An arginine on a loop of the target, hydrogen-bonded to the backbone of several binder residues, was the most distinctive feature of this site. The target was a periplasmic heavy metal sensor from Flavobacteriaceae, possibly a single domain of it, and the binder was a 74-residue minibinder. All structures and binding effects described here were predicted by computation, and none was measured.

Target: MRIKGSTILLLGLLFAQVNFAQMADCTLGLGGKDTEVIIKVFHLNEEQKSQLDMWVAEYQLSSRLIQEEVDQLLESHPQKTPEDLEKLAVKYNTLKTKLFNISRAYDQELIALFDQRQYEVYLELCNEVNRKPMSKSANEH

Starting binder: MIKKKDWFEYLAENMFDKKKLIKLKKEIEADPDKTDYDKKIIKVTQLWINIPKEQEDNMSLFEELKRNHPDKIQ

Predicted complex (target, then binder):
Amino acid sequence: MRIKGSTILLLGLLFAQVNFAQMADCTLGLGGKDTEVIIKVFHLNEEQKSQLDMWVAEYQLSSRLIQEEVDQLLESHPQKTPEDLEKLAVKYNTLKTKLFNISRAYDQELIALFDQRQYEVYLELCNEVNRKPMSKSANEH
Amino acid sequence: MIKKKDWFEYLAENMFDKKKLIKLKKEIEADPDKTDYDKKIIKVTQLWINIPKEQEDNMSLFEELKRNHPDKIQ
């Protein structure tokens, strides 16, 4: 028979995992309406601003195409049965997750360009809004 | 109170309104005579509830500051 202490420890670990709240990522929303705020708040230099402008253009193209797919999905997918809406939920979530992942990937690229002072400002703001900062090292996430 | 005959239509009309979907789920769960069809509506309603809370979890740092801390954004 297994030791009672080991059973209690395993249950405690499971509860800790369930109770461990996952903070949302501290994203910048690159490509959205806050491009000028990003430049101003982080004091981006000319090279960083040039790279940001290029990524904003790339994101705007990609997001428009995916949003068009979302619109087409919602317009044409059957919605007459619970099974229809179940399948629609999966497809819709896939597209919205793709949009989020693209935006997050560009935010990570920009954060990787931050110098130490810029990243410290970023960390302070993330703490203010209780969001998980993304690592300056892109290979971690 | 959402009429039982309208539960699916209510889900279909309100797929993107989390508050209404939570209300729908609770009303179906409270019905003692749920059919297998009604239980399917619960499951699908939960799927739409669980789609990432894009407006909350995917909100950017500056969108969050504007919404919840407007005195910190100029």

The binder's first and third helices covered a largely nonpolar target surface running from Pro82 to Tyr92. Its fourth helix lay against another, which included Val37, Phe42 and Val129, near the target's loop arginine, Arg131. Each trial made one substitution in the running best, initially the starting binder.

## Trial 1: Glu54Asp

Glu54, in the binder's third helix, formed a salt bridge with the target's Lys96. Shortening it to aspartate left the modelled interface about as good as before. Asp54 lost the bridge and only grazed the target's Asn93, suggesting that the charge pair had been worth little.

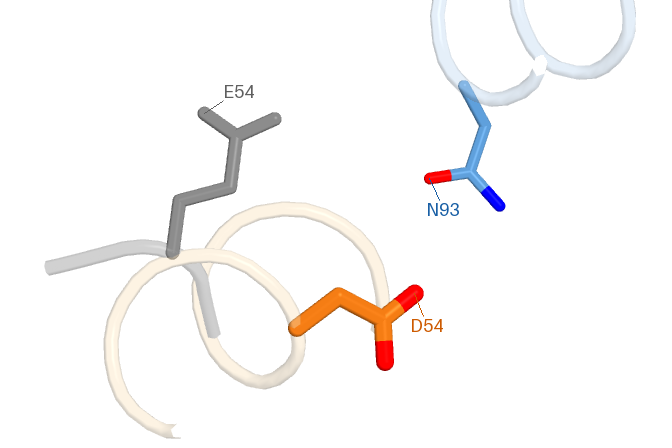
Glu54Asp near the target's Asn93, with the old side chain gray, the new one orange and target residues blue. In every panel, a dashed line is a polar contact in that particular model; the discussion ignores those that don't recur across predictions.

## Trial 2: Lys40Gln

Lys40, also in the third helix, lay against the target's Pro82 and paired with Glu86. With glutamine there, predicted binding hardly changed. Gln40 kept the proline contact without the salt bridge, so this charge also seemed dispensable.

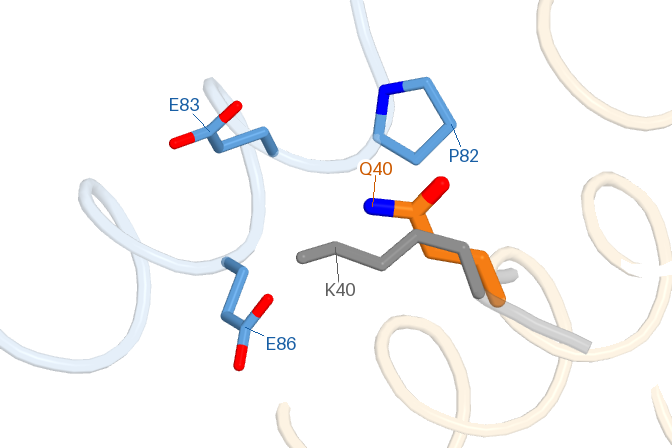
Lys40Gln with the target's Pro82, Glu83 and Glu86.

## Trial 3: Phe62Lys

From the fourth helix, Phe62 rested on the target's Asp34, Val37, Ile38, Val41 and Phe42. The lysine variant was expected to bind about equally well. Lys62 retained only Val37, and the pose shifted, moving the binder's Asn58 from the target's Phe100 to Gly29. The contacts did not explain why so much lost packing was tolerated.

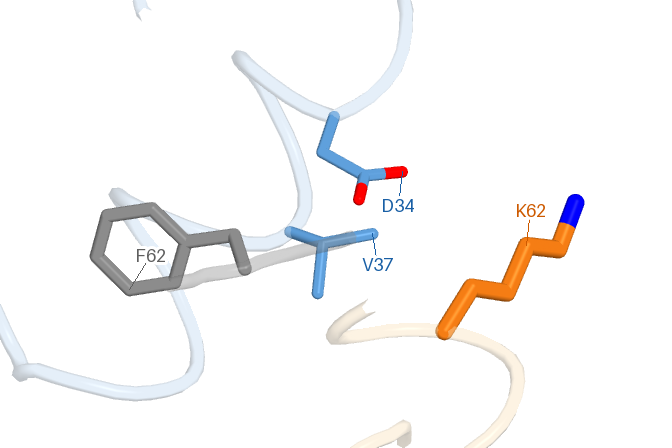
Phe62Lys with the target's Asp34 and Val37.

## Trial 4: Met59Tyr

Met59, in the loop before the fourth helix, hydrogen-bonded through its backbone to the target's Arg131. Tyrosine made no appreciable difference to the modelled interface. The bond survived, as a backbone interaction can when the side chain changes, while the binder's Leu61 traded the target's Val129 for Tyr122.

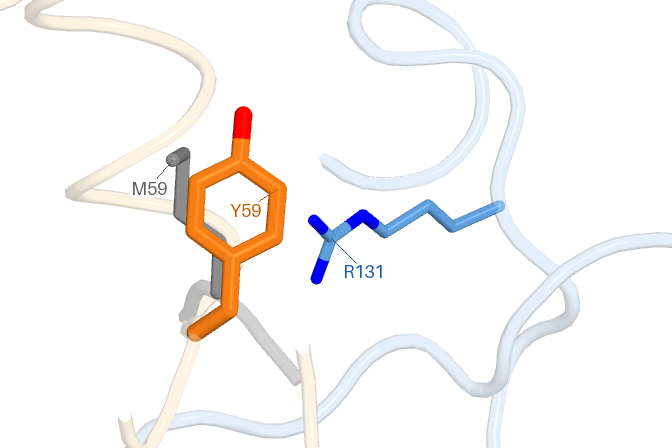
Met59Tyr with the target's Arg131.

## Trial 5: Val44Arg

Val44, in the third helix, nestled against the target's Pro82, Leu85 and Glu86. Arginine gave a binder of similar expected strength. Arg44 formed salt bridges with the target's Glu83 and Glu86 and a hydrogen bond to the Pro82 backbone, but both it and the binder's Met15 lost touch with Leu85. Polar gains may have offset nonpolar losses.

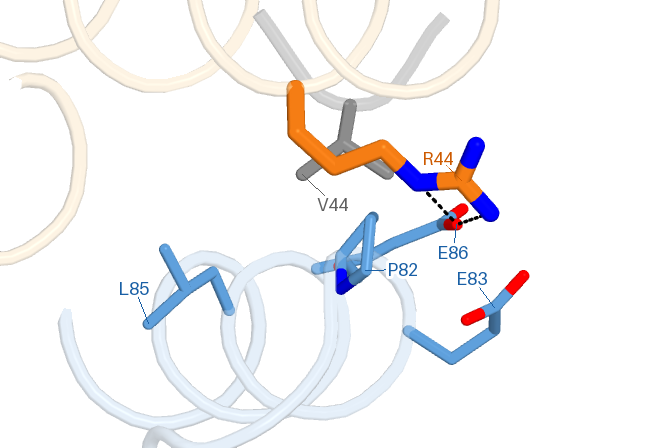
Val44Arg among the target's Pro82, Glu83, Leu85 and Glu86.

## Trial 6: Glu54Gln

Glu54, the partner of the target's Lys96, was exchanged for its neutral amide. The modelled interface improved, and this design became the running best. Gln54 gave up the salt bridge and hydrogen-bonded to the target's Asn93 and Thr97. An amide can both donate and accept hydrogen bonds, which plausibly suited these uncharged polar neighbours.

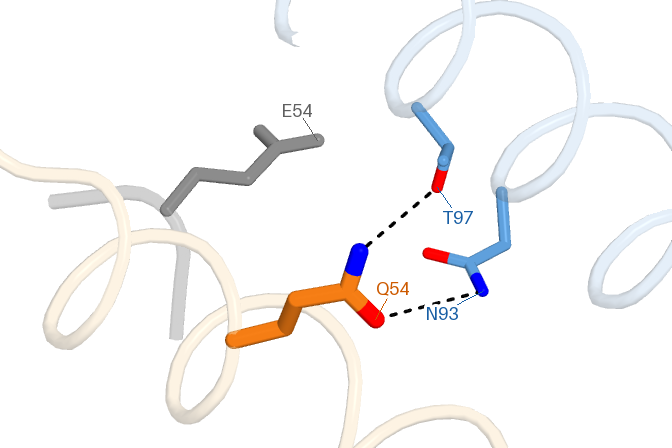
Glu54Gln with the target's Asn93 and Thr97.

## Trial 7: Tyr37Arg

Tyr37, in the third helix, leaned on the target's Pro82. After the change to arginine, predicted binding stayed level with the running best. Arg37 scarcely reached the proline, but the binder's Ile41 now packed there, perhaps making up the loss.

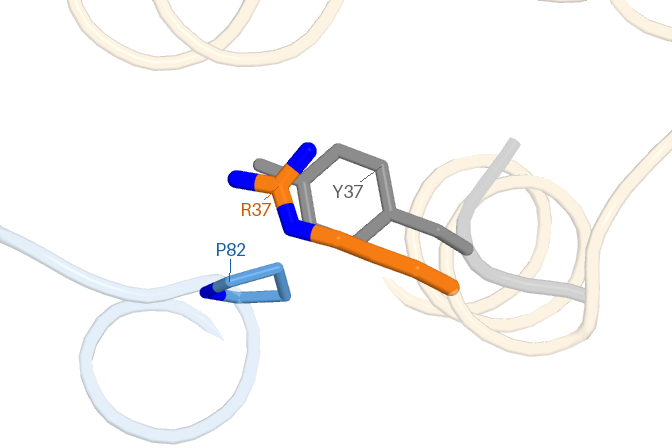
Tyr37Arg beside the target's Pro82.

## Trial 8: Lys5Glu

Lys5, in the first helix, had no lasting contact with the target. Reversing its charge left the modelled interface essentially unchanged. Glu5 found no partner either, consistent with a position outside the binding surface.

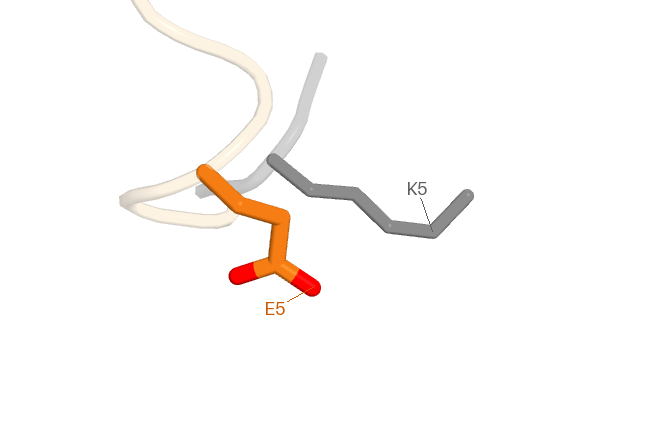
Lys5Glu, with no target residue close enough to draw.

## Trial 9: Gln54Tyr

Gln54 was hydrogen-bonded to the target's Asn93 and Thr97. With tyrosine in its place, the design was expected to be a weaker binder. Tyr54 made no stable target contact, probably because its rigid ring could not place a polar group where the amide had been.

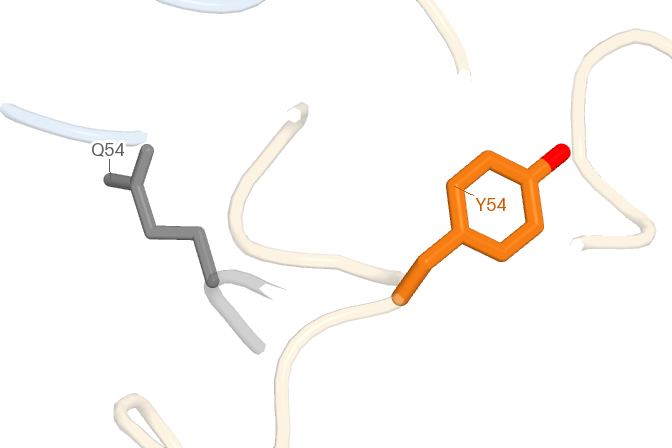
Gln54Tyr, with no target residue within drawing range.

## Trial 10: Glu56Tyr

Glu56, late in the third helix, bonded through its backbone to the target's Arg131. The modelled interface deteriorated when it became tyrosine. The backbone bond persisted, so the contacts offered no explanation, although a negative charge near the arginine may have been useful.

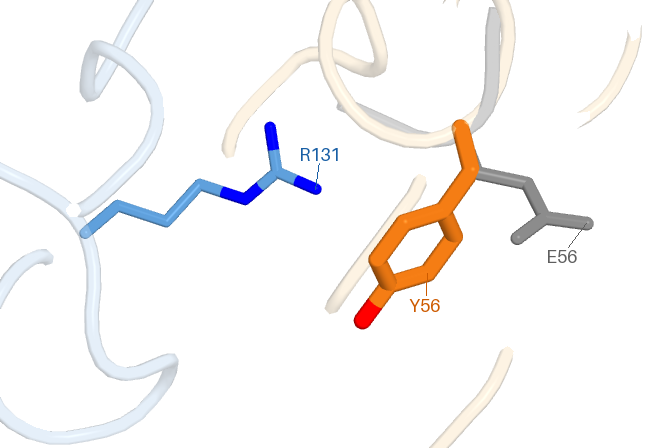
Glu56Tyr with the target's Arg131.

## Trial 11: Met59Ile

The loop residue Met59, another backbone partner of the target's Arg131, was changed to isoleucine. The result was expected to be neither a stronger nor a weaker binder. Ile59 kept the bond, and the binder's Ser60 gained one to the target's Asp34. As with tyrosine, the backbone seemed to matter more than the side chain.

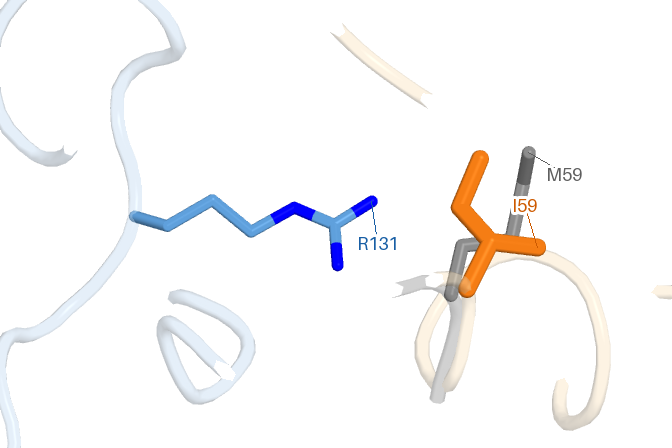
Met59Ile with the target's Arg131.

## Trial 12: Phe62Gly

Phe62 covered the target's patch around Val37, Ile38, Val41 and Phe42. Removing its side chain produced a weaker predicted binder. Gly62 only brushed Asp34 and Val37, though the binder's Leu61 picked up the target's Phe42. Since lysine had been tolerated, the ring itself was apparently not essential. Glycine may have left too much empty space or destabilized the helix.

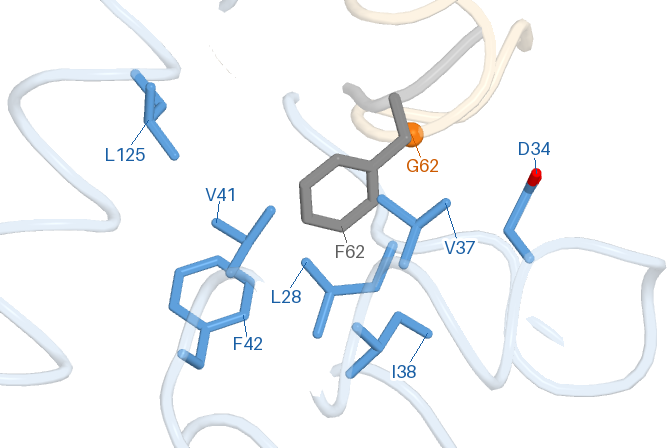
Phe62Gly with target residues including Asp34, Val37, Ile38, Val41 and Phe42.

## Trial 13: Leu61Glu

Leu61, in the fourth helix, sat against the target's Cys26, Leu125 and Val129 and shared a backbone hydrogen bond with Thr27. Glutamate caused the modelled interface to deteriorate. Glu61 kept only Val129, the pose shifted, and the binder's Gln54 and Glu56 lost their hydrogen bonds to the target. A carboxylate is costly to strip of water, which probably made it unsuitable for this nonpolar spot.

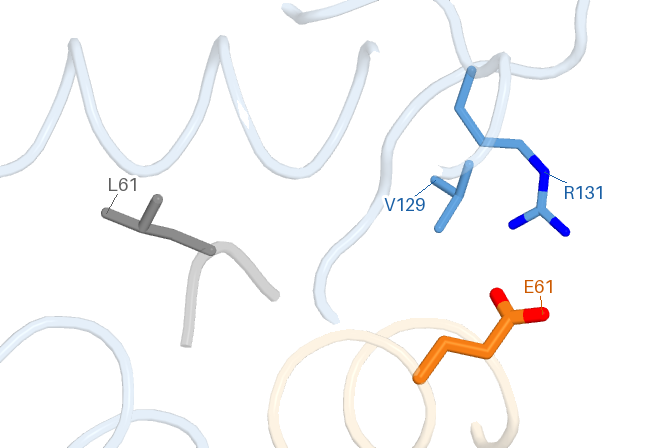
Leu61Glu with the target's Val129 and Arg131.

## Trial 14: Asn58Asp

Asn58, at the end of the third helix, lay on the target's Phe100. The aspartate variant was expected to bind more weakly. Asp58 held the same contact, so packing did not account for the difference. A negative charge may have been less welcome than a neutral amide beside the ring.

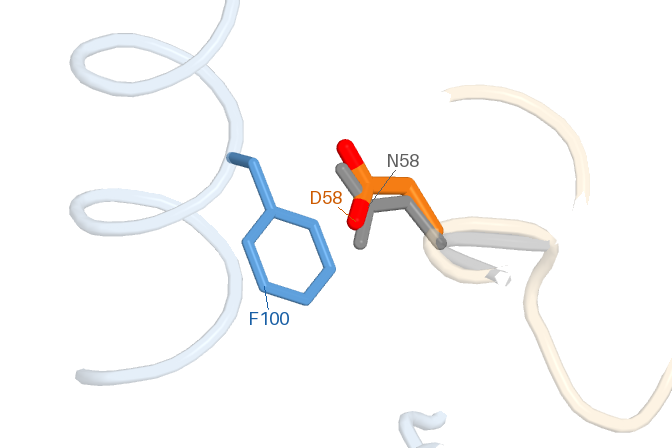
Asn58Asp against the target's Phe100.

## Trial 15: Leu47Tyr

Leu47, in the third helix, touched the target's Glu86. On its enlargement to tyrosine, the modelled interface deteriorated. Tyr47 additionally reached the target's Ala89 and Val90, while the binder's Lys40 lost its bridge to Glu86. That loss had been harmless in trial 2, so an awkward fit of the ring seemed a likelier cause.

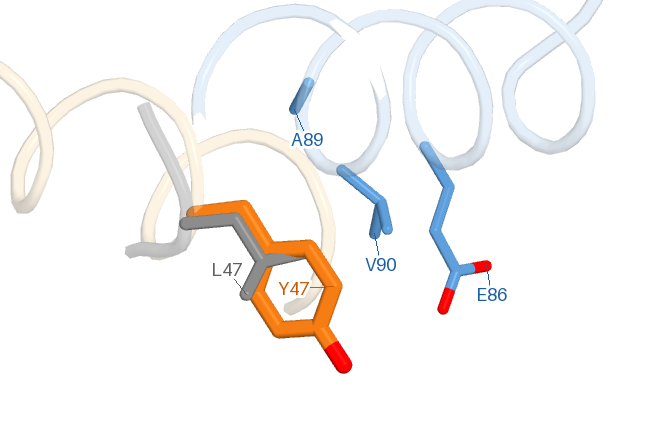
Leu47Tyr with the target's Glu86, Ala89 and Val90.

## Trial 16: Gln54Val

Valine replaced Gln54, whose amide bonded to the target's Asn93 and Thr97. A weaker binder was predicted. Val54 made only glancing contact with Asn93, and its short, nonpolar side chain presumably could not replace the amide's reach or hydrogen bonding.

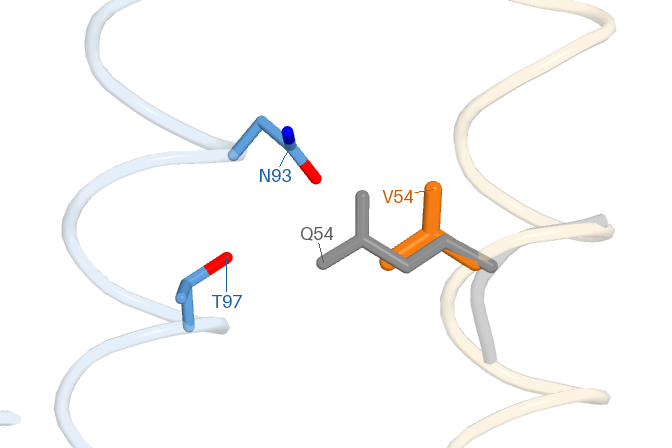
Gln54Val near the target's Asn93 and Thr97.

## Trial 17: Pro52Asn

Pro52 lay within the third helix and made no persistent target contact. With asparagine there, the design was expected to be a stronger binder, and it became the running best, carrying Glu54Gln with it. Asn52 made no steady contact either, and Gln54 lost its bonds to the target's Asn93 and Thr97, so the contacts did not explain the gain. Proline lacks the backbone NH that a helix uses, and replacing it may have let the helix settle more favorably.

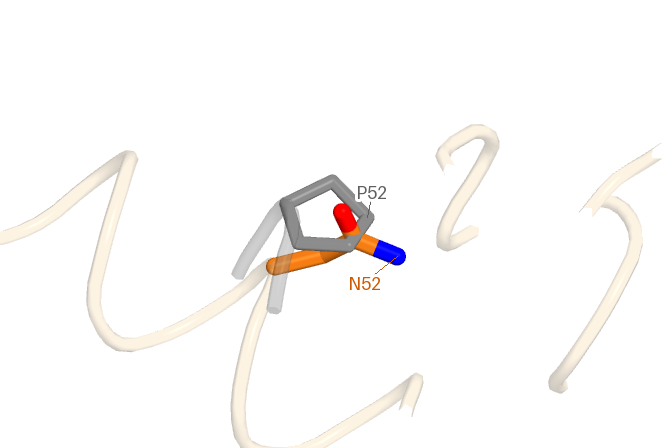
Pro52Asn, with no target residue near enough to show.

## Trial 18: Ala12Ser

Ala12, in the first helix, lightly touched the target's Gln79 and Leu85. The modelled interface held steady with serine. Ser12 made the same marginal contacts, suggesting that either small residue fitted this edge.

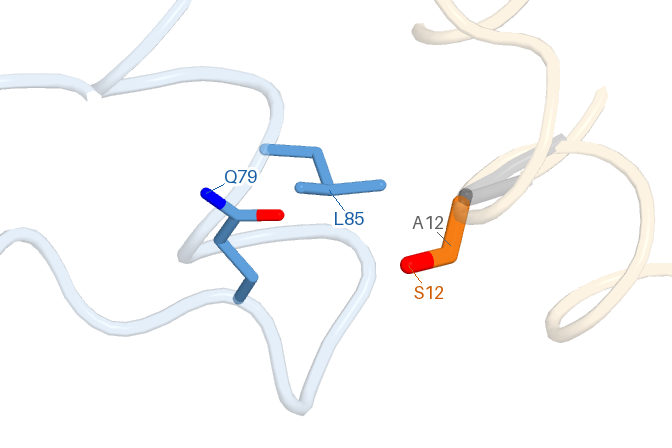
Ala12Ser near the target's Gln79 and Leu85.

## Trial 19: Val44Trp

Val44 fitted against the target's Pro82, Leu85 and Glu86. Tryptophan made for a weaker expected binder. Trp44 lost Leu85, and a salt bridge between the binder's Lys43 and the target's Glu86 disappeared. Arginine had also lost Leu85 but added polar bonds, whereas the bulky indole apparently offered too little in return.

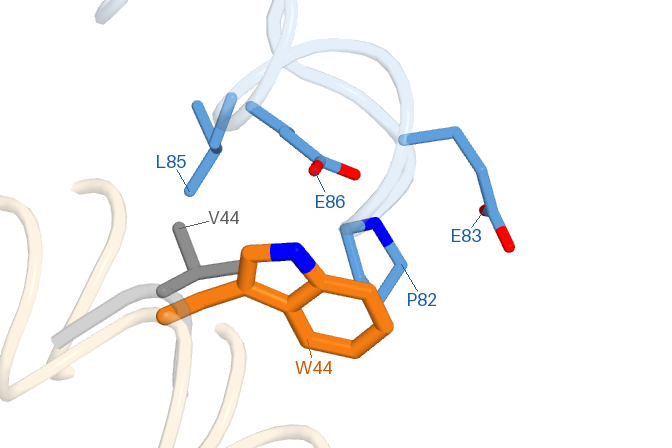
Val44Trp among the target's Pro82, Glu83, Leu85 and Glu86.

## The overall best and the target's preferences

The best design came from trial 17 and carried Pro52Asn and Glu54Gln. Its modelled interface was confidently predicted and far better than that of the starting binder.

Final binder: MIKKKDWFEYLAENMFDKKKLIKLKKEIEADPDKTDYDKKIIKVTQLWININKQQEDNMSLFEELKRNHPDKIQ

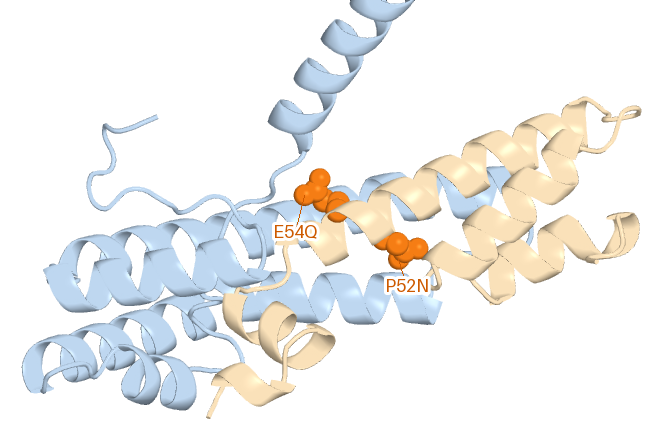
The whole final complex, with the target pale blue, the binder pale orange and the side chains that differ from the start as orange spheres.

The predictions favored nonpolar cover for both target surfaces. The binder's Phe8, Leu11, Met15, Phe16, Trp48 and Ile51 covered the region around the target's Leu85 and Tyr92, although none was varied. Beside them, moderate size suited binder positions 44 and 47: valine or flexible arginine at the first, leucine at the second, and neither of the aromatic rings tried. On the other surface, binder position 61 preferred leucine to a negative charge, and position 62 accepted phenylalanine or lysine but not glycine.

Between these surfaces, the predictions favored keeping the backbone bonds from binder positions 56, 57 and 59 to the target's Arg131, with glutamate over tyrosine at 56 and some freedom at 59. Neutral amides did best at binder positions 54, near the target's Asn93, and 58, against its Phe100, though the Gln54 hydrogen bonds did not survive into the final model. Adding salt bridges or contacts was no guarantee of a predicted gain, while replacing the helical proline at binder position 52 brought one without touching the target.